Designing a minibinder against a DUF2218 domain-containing protein

The target is a DUF2218 domain-containing protein from Gammaproteobacteria, and the binder is a 90-residue minibinder.

Target sequence: MKYAITYIETEKASKYLSVLCRHFSRKVAATWNEAHGEINFPVGRCMMIVNDNELLIECRSKDEEQLEKQQTIIDSHLHLFSRREPIEAVWQYSTQPARVVTN

Starting binder sequence: PPSLSEEELYEIIRRAAIRAHANENADEVVRGMRSAGFADAPMFMDVVDLYSMNGPDDEAFEAAARELARSVARSENREAVREVLEEYAQ

In silico complex, binder last:
């Protein structure tokens, strides 16, 4: 498994989680609440966790090609919904999940 | 009976989305559109979310509202869907 992980500092962390999960739920399986979200793309799983003003996004895919596709989907939609707030996601890549993805 | 143009539907949808955001009742609008026979009623949520996040002058908000207007205009149930949207655009 290949992981791409980003932490975004924003006062709208829970709002971005809700908007992204709701948008994708029209096309793929997605479940969420104000603090936790999961989106199941054909190319991999996206997990989101809100802690105060921090939005953690973890993309998990079988390989780098699928991971890049998933990350591009997430990045483009962050930009789509953040026209009033500049957001620059800095992605970290790993073969390990984020340590705070659950609970 | 006269058909609604896409432009008239776009203006109604834009107003309905702004009101739905202010009233926090976008899910009620979606349910009304679905009950009127419009299967793509959840498209309305994208319109409201884009307005909420980006404001009224945002290109993505306008494009989403126009896409929904085109979808409603092609629907066999467009007059019933229009009536629902007009109610919530007040």
């Amino acid at each position: 498994m290949k992981y791409a992980i980003t932490y975004i500092e924003t006062e709208k962390a829970s709002k971005y989680l809700s908007v992204l999960c709701r948008h994708f739920s029209r096309k793929v399986a997605a479940t969420w609440n104000e603090a936790h979200g999961e989106i199941n793309f054909p190319v991999g799983r996206c997990m989101m966790i809100v802690n105060d003003n921090e939005l953690l996004i973890e993309c998990r895919s079988k390989d780098e090609e699928q991971l890049e596709k998933q990350q591009t989907i997430i990045d483009s939609h962050l930009h789509l919904f953040s026209r009033r707030e500049p957001i620059e996601a800095v992605w970290q890549y790993s073969t390990q999940p984020a340590r705070v993805v659950t609970n | 009976p006269p058909s609604l143009s896409e432009e008239e539907l776009y203006e109604i949808i834009r107003r309905a989305a702004i009101r739905a955001h202010a009233n926090e009742n976008a899910d009620e609008v979606v349910r009304g559109m679905r009950s009127a026979g419009f299967a793509d009623a959840p498209m309305f949520m994208d319109v409201v979310d884009l307005y909420s996040m980006n404001g009224p002058d945002d290109e993505a908000f306008e494009a989403a509202a126009r896409e929904l207007a085109r979808s409603v205009a092609r629907s066999e149930n467009r007059e019933a869907v229009r009536e629902v949207l007009e109610e919530y655009a007040q």

Every structure and every outcome below is computed; no binding has been measured.

Round 1 makes the replacements L50W/D57Q in the starting binder. The pair is expected to reduce affinity by a large margin, so the starting binder stays the best design so far. Leu50, on the binder's third helix, rests against target Leu80 and Phe81, while Asp57, in the loop after that helix, has no lasting contact with the target. With both changes, the model no longer places the binder confidently. Tryptophan is much bulkier than leucine and may be too large for this spot, though the pair doesn't isolate it.

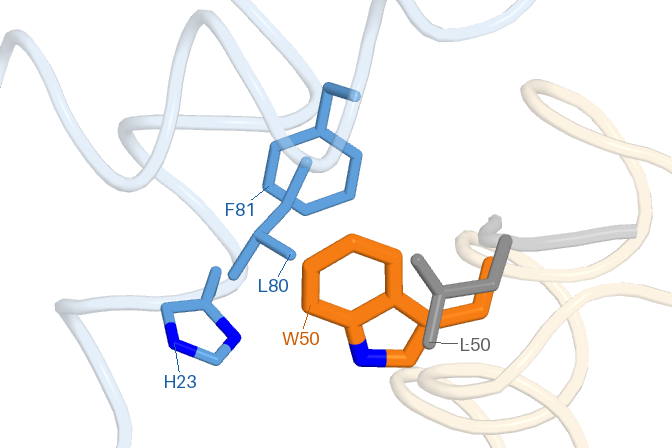
L50W in close-up, with the old side chain in gray, the new one in orange and target residues, including Leu80 and Phe81, in blue. Only one of the repeated predictions is pictured each time, with dashes for its possible hydrogen bonds; a bond that most other predictions lack is treated as absent in the text.

Round 2 tries I18E/L50W. This variant underperforms the best design so far in silico, again by a large margin, and neither replacement is kept. Binder Ile18 sits on the first helix, away from any steady contact with the target, so the interface offers no direct account of its part. Trp50 again takes the place of the leucine that meets target Leu80 and Phe81, and again no reliable docked arrangement emerges. Its size remains a plausible problem, but I18E also swaps a greasy side chain for a charged one.

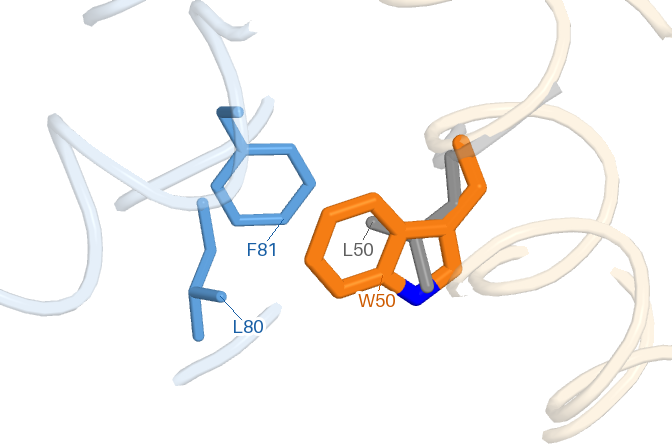
L50W in close-up beside target Leu80 and Phe81.

Round 3 turns to M43Y/N54H. The prediction is far worse than for the best design so far, which stands unchanged. Met43 only grazes target Arg26. Asn54, near the end of the third helix, does much more: its side chain hydrogen-bonds to the backbone of target Leu80 and Arg83 and lies against Phe81 and Arg83, while its own backbone hydrogen-bonds to Arg84. Histidine is larger and differently shaped from asparagine, so it may not preserve this network. The model gives no trustworthy pose in which to check.

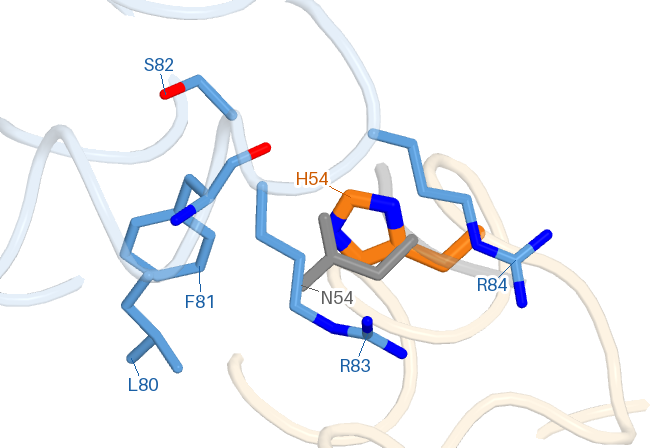
N54H in close-up, with target Leu80, Phe81, Arg83 and Arg84 among the residues drawn.

Round 4 combines D46E/L50R/S52I. Together they are expected to reduce affinity strongly, and none is carried forward. Asp46 hydrogen-bonds to target His23 and forms a salt bridge with Arg26; glutamate keeps the negative charge but is longer. Ser52 has only a slight contact with target Lys15. At position 50, arginine puts a positive charge where leucine met target Leu80 and Phe81, a likely mismatch with a greasy surface. The binding arrangement is no longer predicted with confidence, and the three effects can't be separated.

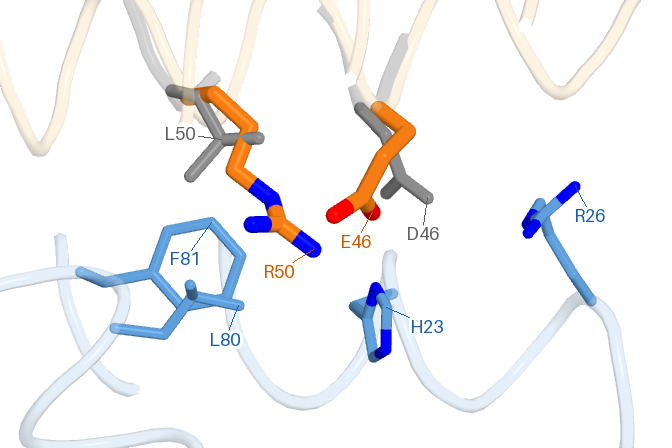
D46E and L50R laid onto the earlier design's pose, near target His23, Arg26, Leu80 and Phe81.

Round 5 tests M45H/D46E/N54D. In silico, this set falls far behind the best design so far, so the starting binder is retained once more. Met45 lies against target Arg22, Asp46 pairs with His23 and Arg26, and Asn54 holds the backbone around Leu80 and Arg83. The replacements touch all three sites at once, and the modelled interface loses its definition. Since Glu46 and Asp54 are both acidic beside a basic target surface, negative charge alone evidently isn't enough; shape and polarity may matter as well.

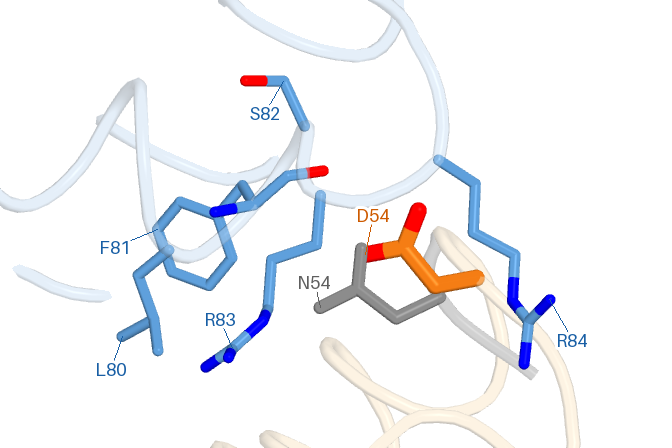
N54D in close-up, with target Leu80, Phe81, Ser82, Arg83 and Arg84.

Round 6 makes P1S/P42G. The pair outperforms the starting binder in silico and becomes the best design so far, so Ser1 and Gly42 are carried forward. Residue 1 has no lasting contact with the target before or after. Pro42, at the start of the third helix, rests on target Arg26, whereas Gly42, with no side chain beyond hydrogen, only brushes it. The predicted gain therefore comes despite a weaker contact, and the contacts don't explain it.

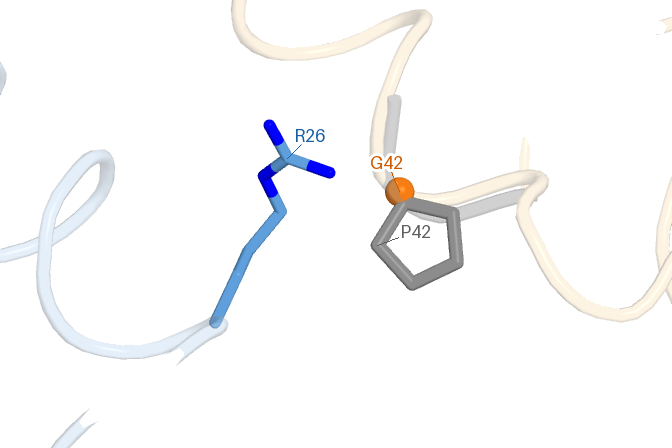
P42G in close-up beside target Arg26.

Round 7 adds L50F/A60F to that design. The outcome is about level, so neither replacement is kept. Phe50 still rests against target Leu80 and Phe81, as Leu50 did. Ala60, on the fourth helix, touches Leu80 only lightly, while Phe60 lies against both Leu80 and Arg83. The extra contact at position 60 brings no predicted advantage for the pair. Phenylalanine is greasy like leucine, which may be why the contacts at position 50 survive.

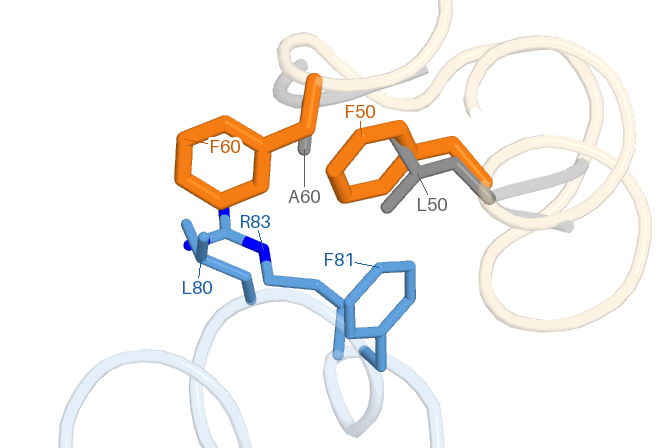
L50F and A60F in close-up, with target Leu80, Phe81 and Arg83.

Round 8 introduces Y10L/L50F/E59P. This combination is expected to enhance affinity, and it becomes the best design so far; Leu10, Phe50 and Pro59 join Ser1 and Gly42. Residue 10 has no steady contact with the target in either version. Phe50 keeps its place against target Leu80 and Phe81. At the start of the fourth helix, Glu59 only skims Arg83, but Pro59 settles against it. That fuller contact may contribute, although the three replacements aren't tested separately.

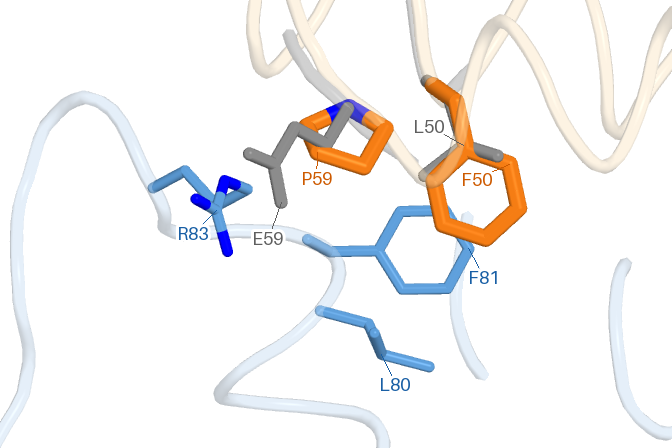
L50F and E59P in close-up, with target Leu80, Phe81 and Arg83.

Round 9 changes M53V/D57Q/E79R. The variant is predicted to be far worse, and the best design so far is unchanged. Here the pose remains readable. Met53 reaches target Lys15, Tyr16, Val19 and Phe81; Val53 keeps Lys15 and Phe81 but loses Tyr16 and Val19. Nearby, Ser52 gains a hydrogen bond to Lys15, while Asn54 loses its contact with Phe81. Residues 57 and 79 make no lasting contact in either version. Valine's shorter side chain plausibly accounts for the lost reach, if not for the whole decline.

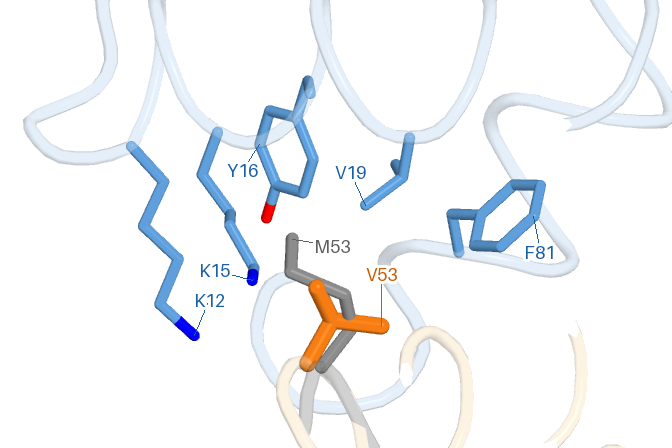
M53V in close-up, with target Lys15, Tyr16, Val19 and Phe81 among the residues drawn.

Round 10 tests E7V/D57Q. The pair performs about the same in silico as the best design so far and isn't adopted. Neither Glu7, on the first helix, nor Asp57, in the loop, has a steady contact with the target, and their replacements gain none. A near-neutral result fits that distance. It also makes D57Q a less likely main cause of the decline in round 9, although E79R remains unresolved there.

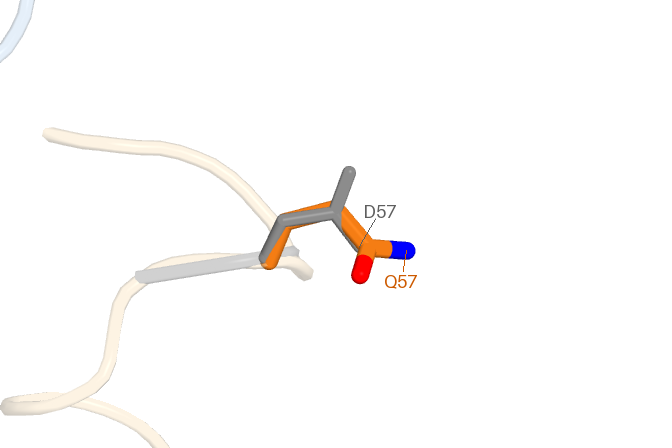
D57Q in close-up, with no target residue close enough to be drawn.

Round 11 brings M45S/D49I/M53P. Predicted affinity drops sharply, and all three replacements are set aside. Met45 rests on target Arg22. Asp49 forms a salt bridge with that same arginine and touches Val19, and Met53 covers Lys15, Tyr16, Val19 and Phe81. Isoleucine can't supply the charge that pairs with Arg22, and proline tends to disrupt a helix from within. Either could help explain why no dependable pose remains, but the set doesn't tell them apart.

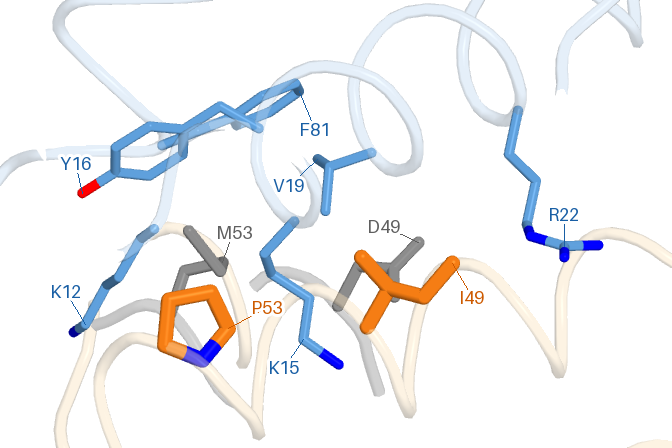
M53P and D49I in close-up, with target Lys15, Tyr16, Val19, Arg22 and Phe81 among the residues drawn.

Round 12 tries F38K/P56I. The result is essentially a tie, so the best design so far keeps Phe38 and Pro56. Phe38 lies in a loop without lasting contact with the target, and Lys38 is no different. Pro56 has a faint contact with target Arg84, which Ile56 loses. Such a small change at the interface is consistent with the level outcome.

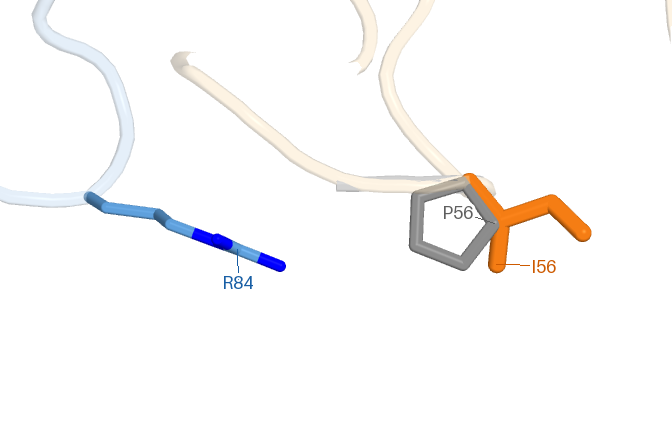
P56I in close-up beside target Arg84.

Round 13 combines N54E/P56Q/D58W. It underperforms the best design so far by a wide margin, and nothing is carried forward. Asn54 supplies the hydrogen bonds to the backbone of target Leu80 and Arg83, and Asp58, in the loop, forms a salt bridge with Arg83. Tryptophan has no negative charge with which to replace that salt bridge, a plausible part of the loss. The model can't settle on a pose, so the shares of Glu54, Gln56 and Trp58 stay unknown.

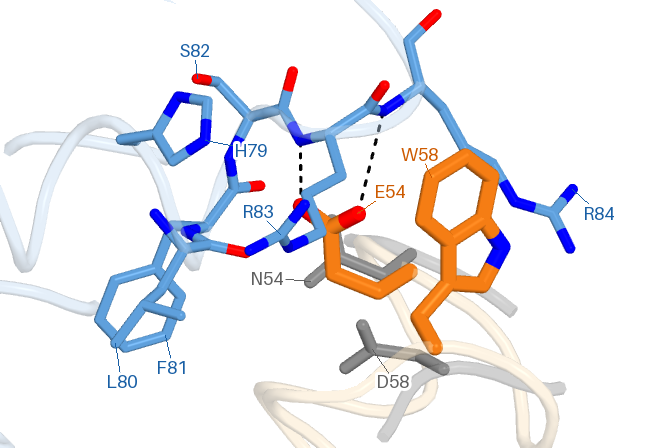
N54E and D58W in close-up, with target Leu80, Phe81, Arg83 and Arg84 among the residues drawn.

Round 14 tests M45I/F50R/D58R. A large reduction in affinity is expected, leaving the best design so far in place. Phe50 had rested on target Leu80 and Phe81, and Asp58 had paired with Arg83. Arg58 would set like charge against like there, a probable source of repulsion, while Arg50 again brings charge to a greasy patch. With Met45 altered too, the confident pose disappears and no single replacement can be blamed.

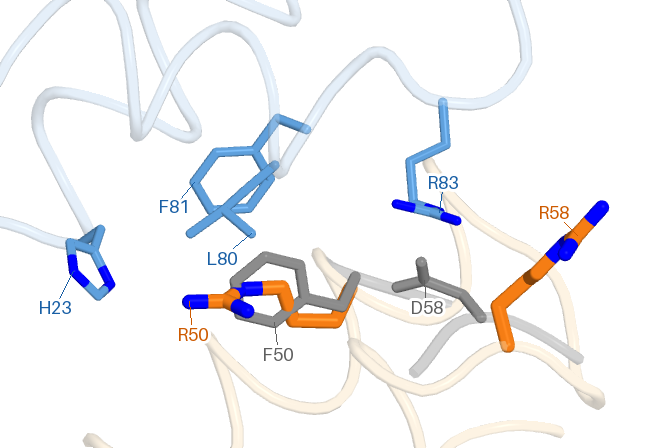
F50R and D58R laid onto the earlier design's pose, near target His23, Leu80, Phe81 and Arg83.

Round 15 makes F50W/M53V. In silico this is far worse than the best design so far, which is retained. Both positions serve the greasy part of the interface: Phe50 meets target Leu80 and Phe81, and Met53 meets Phe81 along with Lys15, Tyr16 and Val19. Trp50 is larger than Phe50 and Val53 shorter than Met53, so the fit may suffer at both places. No firm pose is predicted.

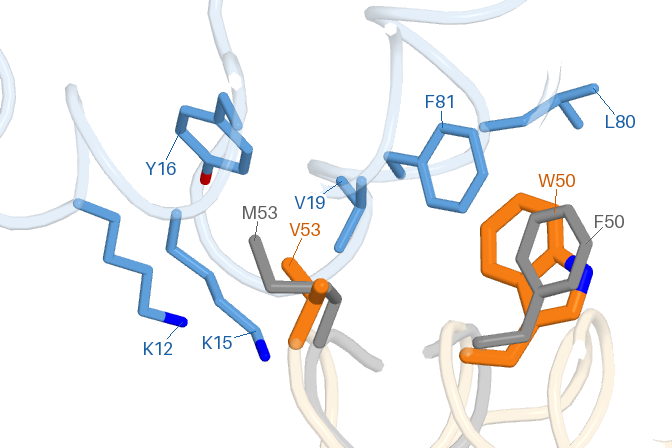
M53V and F50W in close-up, with target Lys15, Tyr16, Val19, Leu80 and Phe81 among the residues drawn.

Round 16 tries M45L/F50L/N54H. This set is also expected to reduce affinity greatly, and none of it is kept. Leu50 merely restores the starting residue, which supported a confident pose in earlier designs, so it seems an unlikely sole cause. His54 again displaces the asparagine that bonds to the backbone of target Leu80 and Arg83, and its different shape may be the greater difficulty. Leu45, next to Arg22, can't be excluded.

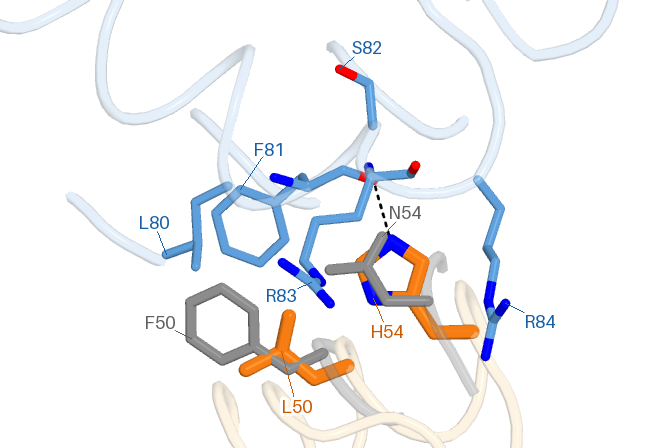
N54H and F50L in close-up, with target Leu80, Phe81, Arg83 and Arg84 among the residues drawn.

The best design overall is the one from round 8, carrying P1S/Y10L/P42G/L50F/E59P, and it is predicted to be far better than the starting binder.

Final binder sequence: SPSLSEEELLEIIRRAAIRAHANENADEVVRGMRSAGFADAGMFMDVVDFYSMNGPDDPAFEAAARELARSVARSENREAVREVLEEYAQ

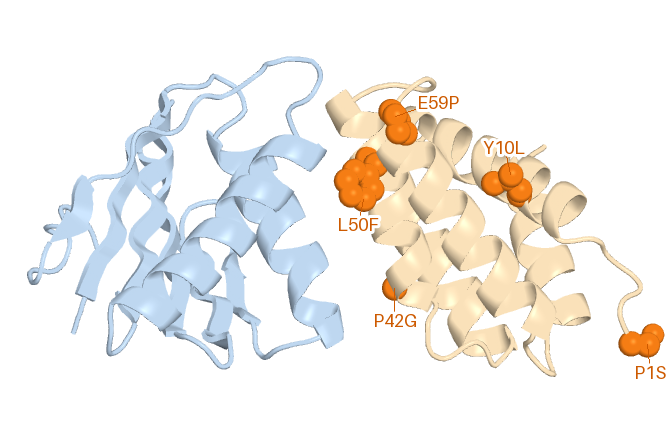
The whole final complex, with the target in pale blue, the binder in pale orange and the side chains that differ from the start as orange spheres.

What this target wants, as far as the predictions go, is a third helix that joins acidic and greasy side chains. Asp46, Asp49 and Asp58 answer the target's basic residues: His23 and Arg26, Arg22, and Arg83 respectively. The predictions favor keeping all three; even D46E appears only in failing sets, though never alone. Position 50 favors a greasy side chain of moderate size, leucine or phenylalanine, against Leu80 and Phe81. Tryptophan and arginine there fall in far weaker designs each time, always with other replacements.

Met53 suits a long, flexible, greasy side chain that spans Lys15, Tyr16, Val19 and Phe81; valine and proline both accompany large losses. Asn54 looks hard to replace, since histidine, aspartate and glutamate all appear in failing sets. Met45, beside Arg22, is best left alone for now, though its own weight is untested. Pro59 against Arg83 is a reasonable choice, with its separate benefit unproven. Away from the interface, replacements such as D57Q can be nearly neutral, and the gain that came with P1S/P42G is a reminder that contacts don't explain everything.